# Designing a minibinder against bacterial 5-oxoprolinase subunit A

Target, 5-oxoprolinase subunit A: MIRLNCDAGESFGSWKMGLDEAIMPYVDMANFACGFHAGDPLIMDKSIQLALKHGVSIGAHPAYPDLVGFGRRSMACSLEEIEAMVIYQIGALQGFATAHNATLSYVKPHGGLYNDMMKNERIFEAVAKAVARVNPRLKLMILSMVDTSVHERIAKALGLELLYEVFADRAYDDAGLLVPRTQKGAVLHDVQQVLARLKLLQKEGVLETISGKKIALRADTLCVHGDNEEAVLLVETLRKSM

Starting binder: QETHDEFMNIATSSGALSDRIVARLLHAARNMNPGDLDELDRAQVRFFLEEALEYLQKNGGDPREIREAERLIRRFA

Folding the sequences together gives this model.
């Protein structure tokens, strides 16, 4: 059964980002910002409480230290720096979880770090090592692609379980990669297209690419958005169809 | 503050850009006063406007929107 996940806890200081309270009843998993791209300490504390209120699995959402770019820029960090910053961010959220007698279930890197780990196996290994050092029972969420054999080998060597993620509203190419974010057509706006994607993944384990080809992708979880009322309504609709 | 929140929610609403998202970003930025923002907030707005400009340039965007994006980026310098 495919679980719904969303990014959440992305307010910071006076910024109010997303509709976390509205979306939380409809998702299974929430990826909470850990202070580097968003999510100050008070927001992290409130995020844990909100997830517990709705029985939502708690994931750490670590990023490069890039508040200005919302963690979307790739940064030339050393492998040791990446490992340390991932440990730091997981630990920060774990501190709040522990304060509420809860535990984290998984880690999903954010933005530039997520993209970099999928493209560069040394970066992936640094992220995976960080996760395993904190707690090898934590699962590491990665982009489902046609070929994830390198990531699977590294995770196995570290004793980590992977979660395979598909995006509800992003266009894919025939290789199973996301269409670049600045390319026209990269975002699916049509509710019926998103619903059809979910049904096809559930029934057949395949996804329709931007060219119309069907590719086989493993999907443990589908990423959805809760940034506005329209997005929340879509998530509610998806939940009801499941 | 509310207009900055609106801009940032649009900017972070999806992992990718579209004609609709870019138009909404430009509209939101047009209604903001850079003088009401601190340096971090202005830098954030500028970063996402630069992404919108890149999108427009790469995808044959409306020249009027391209000029507006360039003007707005300078306004938030």
């Amino acid at each position: 059964m495919i679980r719904l996940n969303c990014d959440a806890g992305e307010s910071f200081g006076s910024w109010k980002m997303g509709l976390d309270e509205a979306i939380m009843p409809y998702v299974d998993m929430a990826n909470f910002a850990c202070g580097f791209h968003a999510g100050d300490p008070l927001i992290m504390d409130k995020s844990i409480q909100l997830a517990l209120k709705h029985g939502v699995s708690i994931g750490a959402h670590p990023a490069y230290p890039d508040l200005v770019g919302f963690g979307r820029r790739s940064m030339a960090c050393s492998l040791e720096e990446i490992e340390a910053m991932v440990i730091y961010q997981i630990g920060a959220l774990q501190g709040f979880a522990t304060a509420h007698n809860a535990t984290l279930s998984y880690v999903k890197p954010h933005g530039g770090l997520y993209n970099d780990m999928m493209k560069n196996e040394r970066i992936f290994e640094a992220v995976a090592k960080a996760v395993a050092r904190v707690n090898p029972r934590l699962k590491l969420m990665i982009l489902s692609m046609v070929d994830t054999s390198v990531h699977e080998r590294i995770a196995k060597a570290l004793g980590l379980e992977l979660l395979y993620e598909v995006f509800a509203d992003r266009a894919y190419d025939d290789a199973g990669l996301l269409v670049p974010r600045t390319q026209k057509g990269a975002v699916l706006h049509d509710v019926q297209q998103v619903l059809a994607r979910l049904k096809l993944l559930q029934k057949e384990g395949v996804l329709e690419t931007i060219s119309g080809k069907k590719i086989a992708l493993r999907a443990d979880t589908l990423c959805v958005h809760g940034d506005n009322e329209e997005a929340v309504l879509l998530v509610e609709t998806l939940r009801k169809s499941m | 503050q509310e207009t900055h929140d609106e801009f940032m929610n649009i900017a972070t609403s999806s992992g990718a850009l579209s004609d609709r998202i870019v138009a909404r970003l430009l509209h939101a930025a047009r209604n903001m006063n850079p003088g009401d923002l601190d340096e971090l907030d202005r830098a954030q707005v500028r970063f996402f406007l630069e992404e919108a400009l890149e999108y427009l340039q790469k995808n044959g965007g409306d020249p009027r929107e391209i000029r507006e994006a360039e003007r707005l980026i300078r306004r938030f310098a």

All structures and binding changes described here were computed predictions, and none was confirmed by measurement.

## Helices 1 and 3

The first mutant combined Asp5Ser and Asn9Pro in binder helix 1. Both original residues hydrogen-bonded to the backbone of target Lys16. Asp5 also touched target Trp15, while Asn9 touched target Met17 and bonded to the Gly18 backbone. As I read the prediction, the pair was a large loss for binding. No reliable complex emerged. Proline lacks a backbone NH and may have disrupted the helix, although its effect was not isolated.

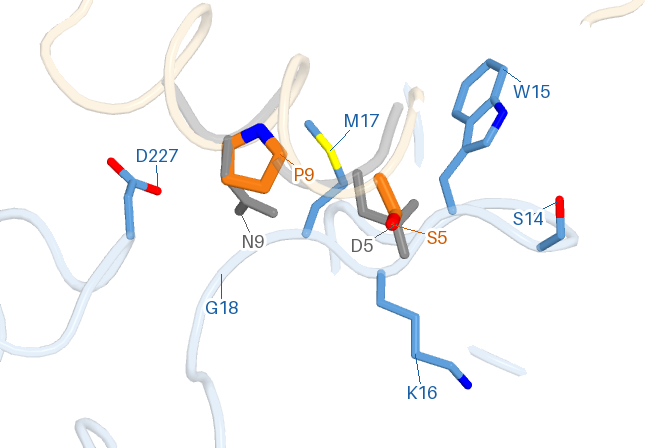
Asn9Pro and Asp5Ser overlaid on the earlier pose near target Trp15, Lys16 and Met17, with old side chains gray, new ones orange and target residues blue. In every panel, a dashed line is a polar contact in that particular model; the discussion ignores those that don't recur across predictions.

His4Phe and Ala16Tyr came next. In helix 1, His4 lay against target Trp15, and in the following loop, Ala16 met target Arg170, Arg181 and Ala186. The predicted effect on affinity was strongly detrimental. The binder could not be placed with confidence, perhaps because tyrosine was too bulky for the alanine's site.

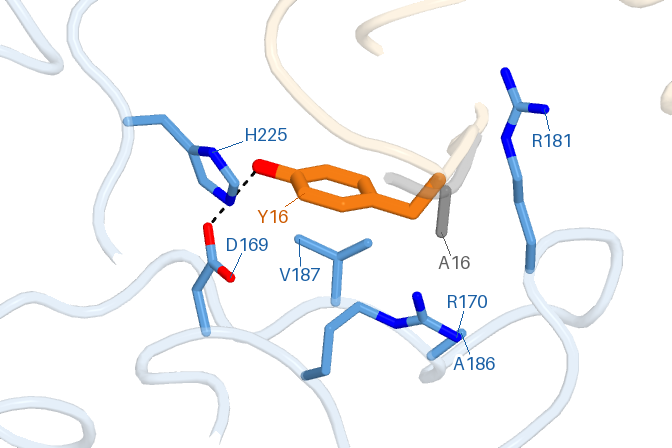
Ala16Tyr among target Arg170, Arg181 and Ala186.

Gln1Leu and Glu54Lys changed the binder's N-terminus, which touched target Ser14, and a helix 3 residue that touched target Thr182. With these substitutions, the binder was expected to bind far less strongly. Its position became uncertain. Reversing a charge near target Arg181 and Lys184 may have caused repulsion, but either substitution could have been responsible.

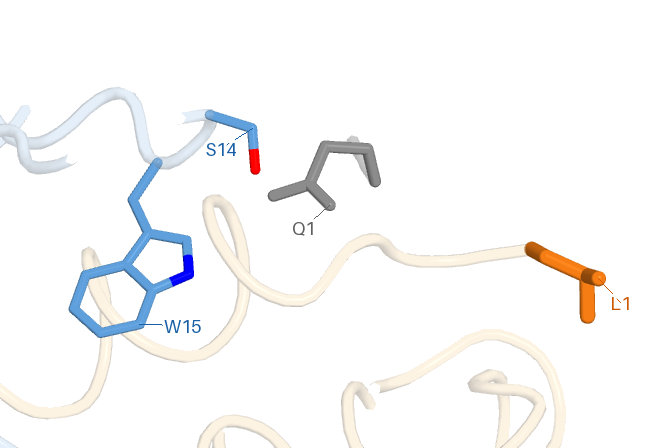
Gln1Leu overlaid on the earlier pose beside target Ser14 and Trp15.

Met8Pro and Leu40Met altered hydrophobic contacts: Met8 in helix 1 rested on target Met17, and Leu40 in helix 3 on target Leu67 and Val68. Against the current lead, this was predicted to be a much poorer binder. It had no dependable bound structure, plausibly another case of proline disturbing helix 1. The starting design remained the lead.

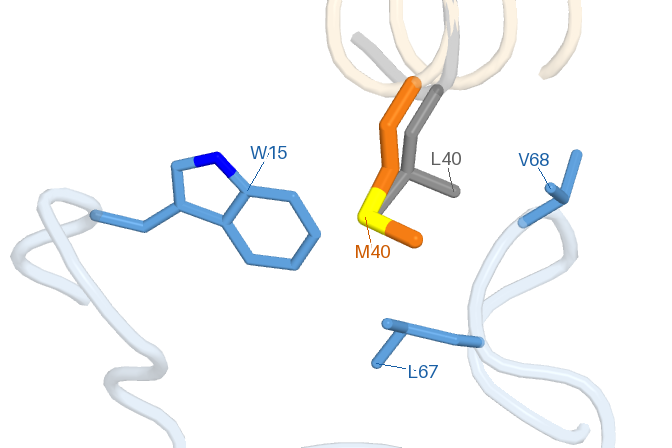
Leu40Met overlaid on the earlier pose near target Trp15, Leu67 and Val68.

## The loop and its neighbours

Leu17Met was paired with Arg20Ile. The backbone of loop residue Leu17 hydrogen-bonded to that of target Arg181, while Arg20 in helix 2 touched target His189 and formed a salt bridge with target Glu230. For this mutant, the predicted strength of binding grew, and it became the current lead.

Met17 kept the backbone bond, and Ile20 kept the His189 contact without the salt bridge. Binder Phe47 and Tyr55 gained contacts with target Arg72 and Gln183, respectively, while Leu40 lost target Val68. A small adjustment in packing may have helped, but neither substitution could be credited alone.

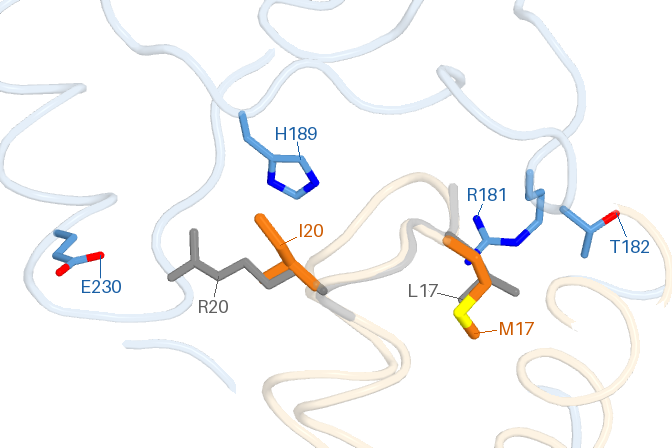
Leu17Met and Arg20Ile with target Arg181, Thr182, His189 and Glu230.

Gly15Asp added a side chain where the loop backbone had hydrogen-bonded to target Arg170 and Arg181. The mutant gained affinity in the model and was carried forward. Asp15 lay against Arg170 without those backbone bonds. Binder Ser14 gained a hydrogen bond to target Asp169 and contact with Val187, although Ala16 lost target Ala186. A carboxylate probably suited this arginine-rich patch.

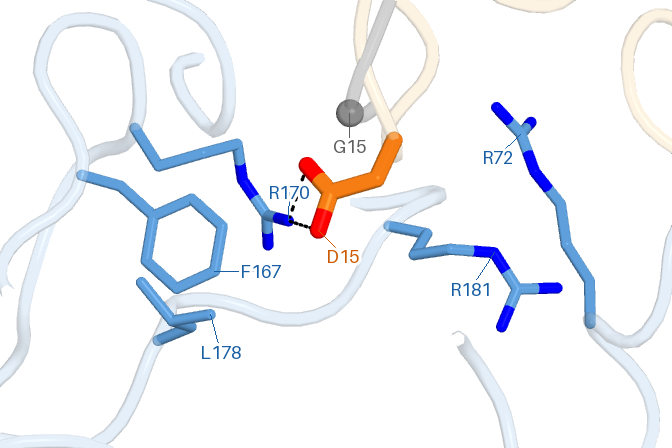
Gly15Asp among target Arg72, Arg170 and Arg181.

Ile21Val and Asn59Val followed. Ile21 in helix 2 touched target His189, while Asn59 in helix 3 lay against target Lys184 and hydrogen-bonded to the Thr182 and Lys184 backbone. I read the computed result as a loss for binding. The shorter Val21 had no stable contact, and Val59 still touched Lys184 but lost the hydrogen bonds. Both reach and polarity may have mattered.

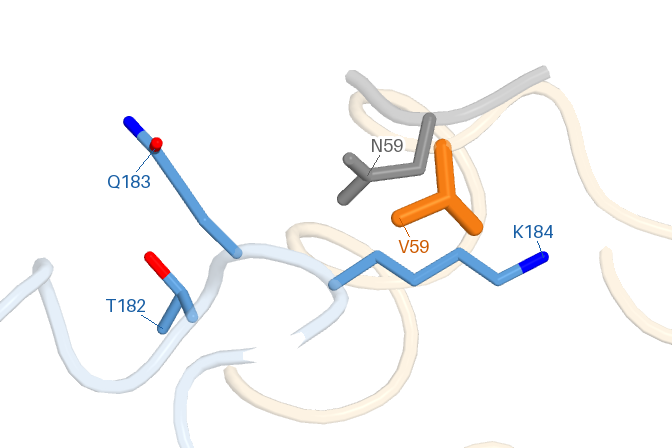
Asn59Val beside target Thr182, Gln183 and Lys184.

Ser13Ala removed a hydroxyl at the end of helix 1, where serine touched target Asp227 and bonded to it through the binder backbone. Essentially no effect on affinity was expected, and the substitution was not kept. Ala13 only grazed target Asp169, His225 and Asp227, suggesting that serine's contacts contributed little here.

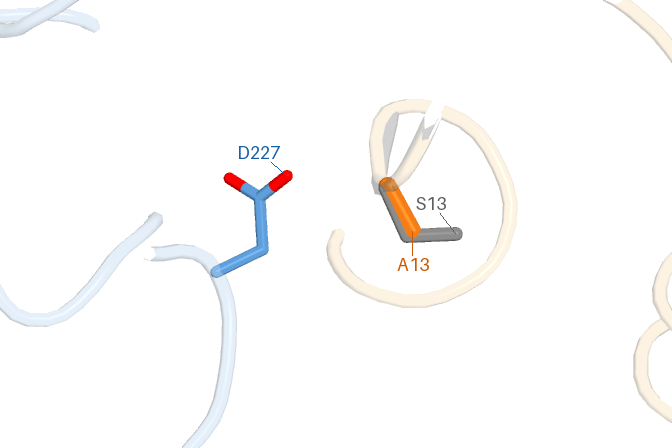
Ser13Ala beside target Asp227.

## Helix 3 and the target's arginines

His4Val and Glu51Tyr replaced the helix 1 contact with target Trp15 and a helix 3 glutamate that formed salt bridges with target Arg72 and Arg181. So modified, the binder was predicted to bind much more weakly. No trustworthy arrangement of the complex was found. Removing the charge between the arginines was a plausible cause, though His4Val may have contributed.

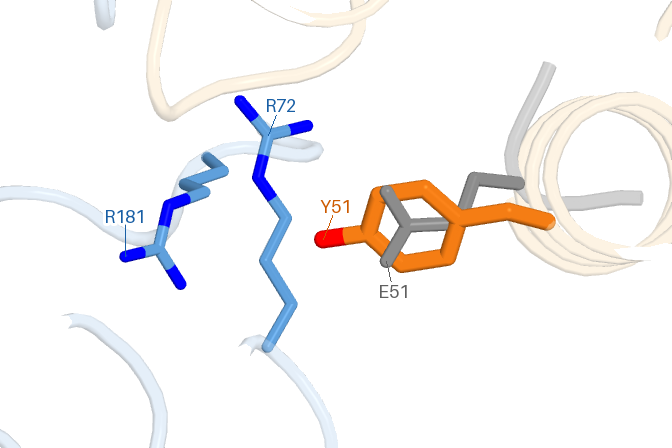
Glu51Tyr with target Arg72 and Arg181.

Phe47Met replaced a helix 3 ring that lay across target Gly69 and Arg73. Compared with the current lead, the modelled mutant was a far poorer binder. Met47 touched the same residues, so the contacts alone did not explain the loss. A flat, rigid ring may have covered this surface better than a flexible chain.

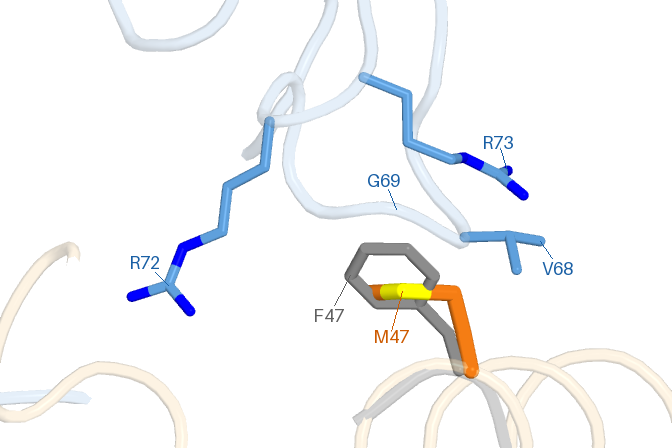
Phe47Met near target Gly69, Arg72 and Arg73.

## The junctions between loop and helices

Ser14Asn enlarged a loop residue that touched target Val187, hydrogen-bonded to target Asp169 and used its backbone to bond to target Arg72. For this mutant, computed binding strength shrank. Asn14 lost those bonds and merely brushed the target, and binder Ser18 lost its packing against target Val187 and His189. New interactions, including a salt bridge from Asp15 to target Arg72, apparently did not compensate. The site probably needed a smaller side chain.

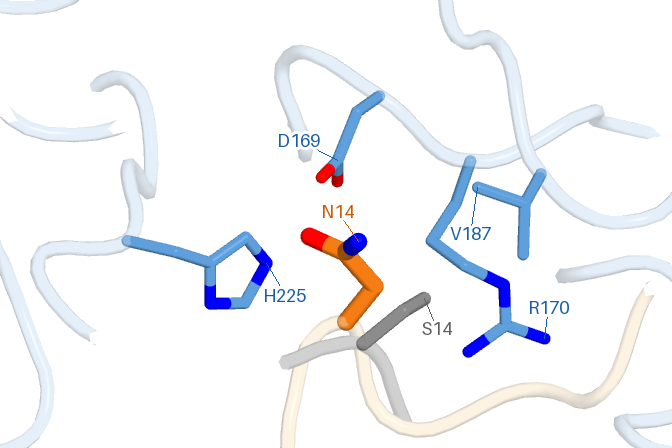
Ser14Asn among target Asp169, Arg170, Val187 and His225.

Ser13Ala was then combined with Ile20Arg. In the current lead, Ser13 touched and backbone-bonded to target Asp227, and Ile20 rested on target His189. The double mutant gained predicted affinity and became the lead.

Arg20 kept the His189 contact and recovered its salt bridge with target Glu230. Ala13 touched Asp227 and bonded through its backbone to target His225, while binder Ser14 lost target Asp169 and Val187. Because Ser13Ala alone had been neutral, the gain probably came from arginine or from the combination. This also suggested that the earlier Leu17Met and Arg20Ile pair had advanced despite losing the arginine.

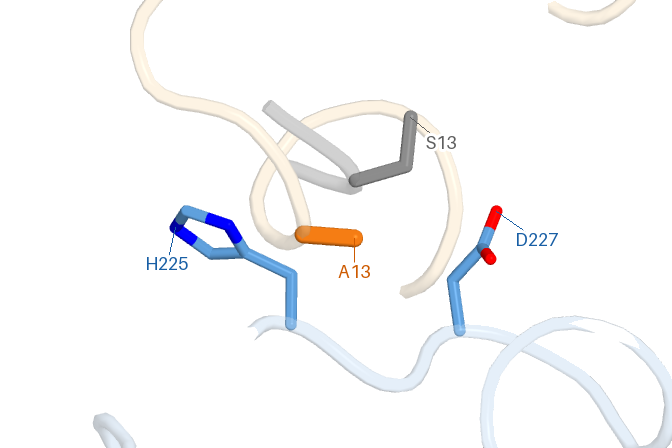
Ser13Ala with target His225 and Asp227.

Asp15Gly and Gln57Arg changed the loop aspartate, by then salt-bridged to target Arg170, and a helix 3 residue without a persistent target contact. To my eye, the prediction showed a large loss for binding. The binding mode was unresolved. Losing the carboxylate and loosening the loop would fit the earlier Gly15Asp result, although Arg57 could have added to the damage.

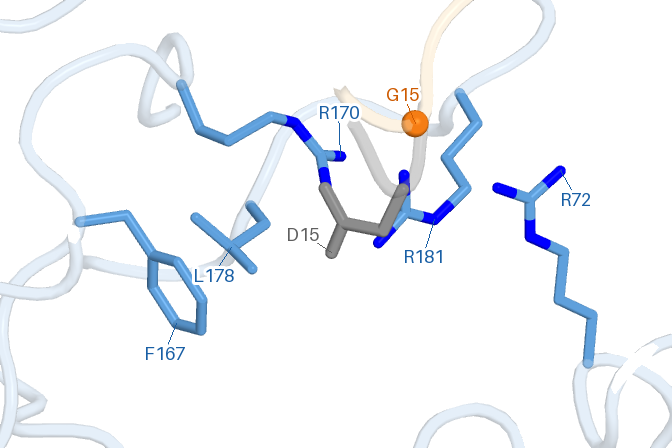
Asp15Gly among target Arg72, Arg170 and Arg181.

## The helical faces

Thr12Lys put a long, charged side chain in helix 1, where threonine touched target Phe70. The modelled effect on affinity was detrimental. Lys12 kept that contact, reached target Met17 and formed a salt bridge with target Glu10, so the contacts did not account for the result. Desolvating and ordering the lysine may have cost more than the bridge returned.

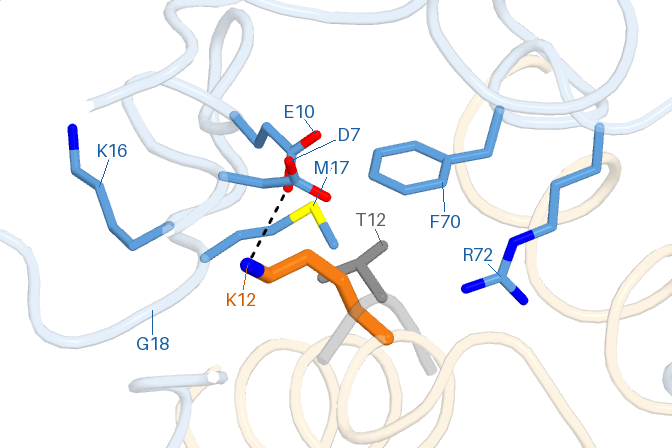
Thr12Lys near target Glu10, Met17 and Phe70.

Ile21Leu and Phe47Tyr were tested together. Ile21 in helix 2 touched target Val187 and His189, and Phe47 in helix 3 touched target Gly69, Arg72 and Arg73. With both substitutions, the binder was expected to hold the target much less tightly. Leu21 made no lasting contact, Tyr47 lost Arg72, and binder Ala11 lost its backbone bond to that arginine. Altered branching, the added hydroxyl or both may have disturbed a close fit.

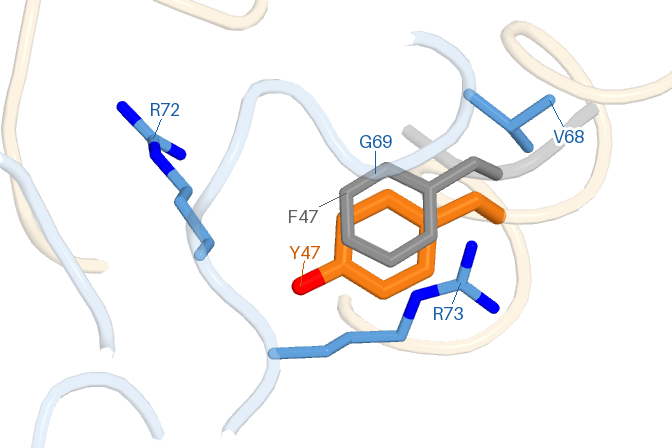
Phe47Tyr near target Gly69, Arg72 and Arg73.

Asn9Gln lengthened a helix 1 amide that touched target Leu19 in the current lead. Against that lead, predicted binding was about unchanged, and asparagine was retained. Gln9 touched target Met17 instead, apparently trading one modest contact for another.

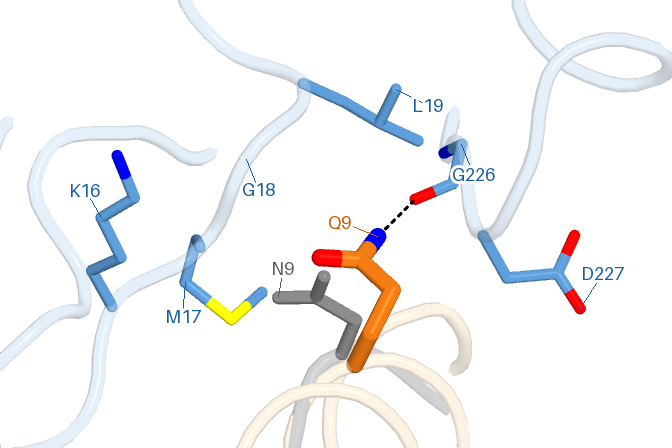
Asn9Gln beside target Met17 and Leu19.

## What this target wants from a binder

The best design carried Ser13Ala, Gly15Asp and Leu17Met, with the original Arg20 restored, and was predicted to bind far better than the start.

Final binder: QETHDEFMNIATASDAMSDRIVARLLHAARNMNPGDLDELDRAQVRFFLEEALEYLQKNGGDPREIREAERLIRRFA

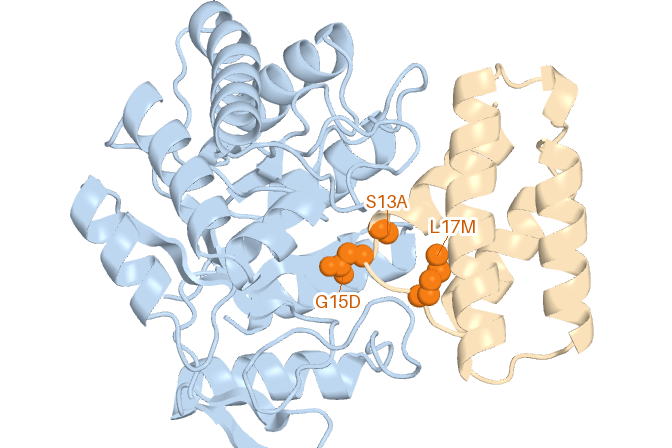
The final complex, with the target pale blue, the binder pale orange and side chains that differ from the start as orange spheres.

The predictions favored a binder with small residues at positions 13 and 14, and probably 16, around an aspartate at 15 facing target Arg170. Met17 bonded to target Arg181 through its backbone, and its side chain's contribution was never isolated. In helix 2, they favored Arg20 reaching target Glu230 and Ile21 fitting against target Val187 and His189.

In helix 3, the clearest preference was for phenylalanine at 47, across target Gly69, Arg72 and Arg73. Double mutants also supported, less directly, an acidic residue at 51 between target Arg72 and Arg181, and an amide at 59 for the target backbone at Thr182 and Lys184.

Binder position 9 accepted either amide. The predictions argued against lysine at 12, asparagine at 14 and methionine at 47 and, more tentatively, against proline within helix 1, bulk at 16 and charge reversal at 54.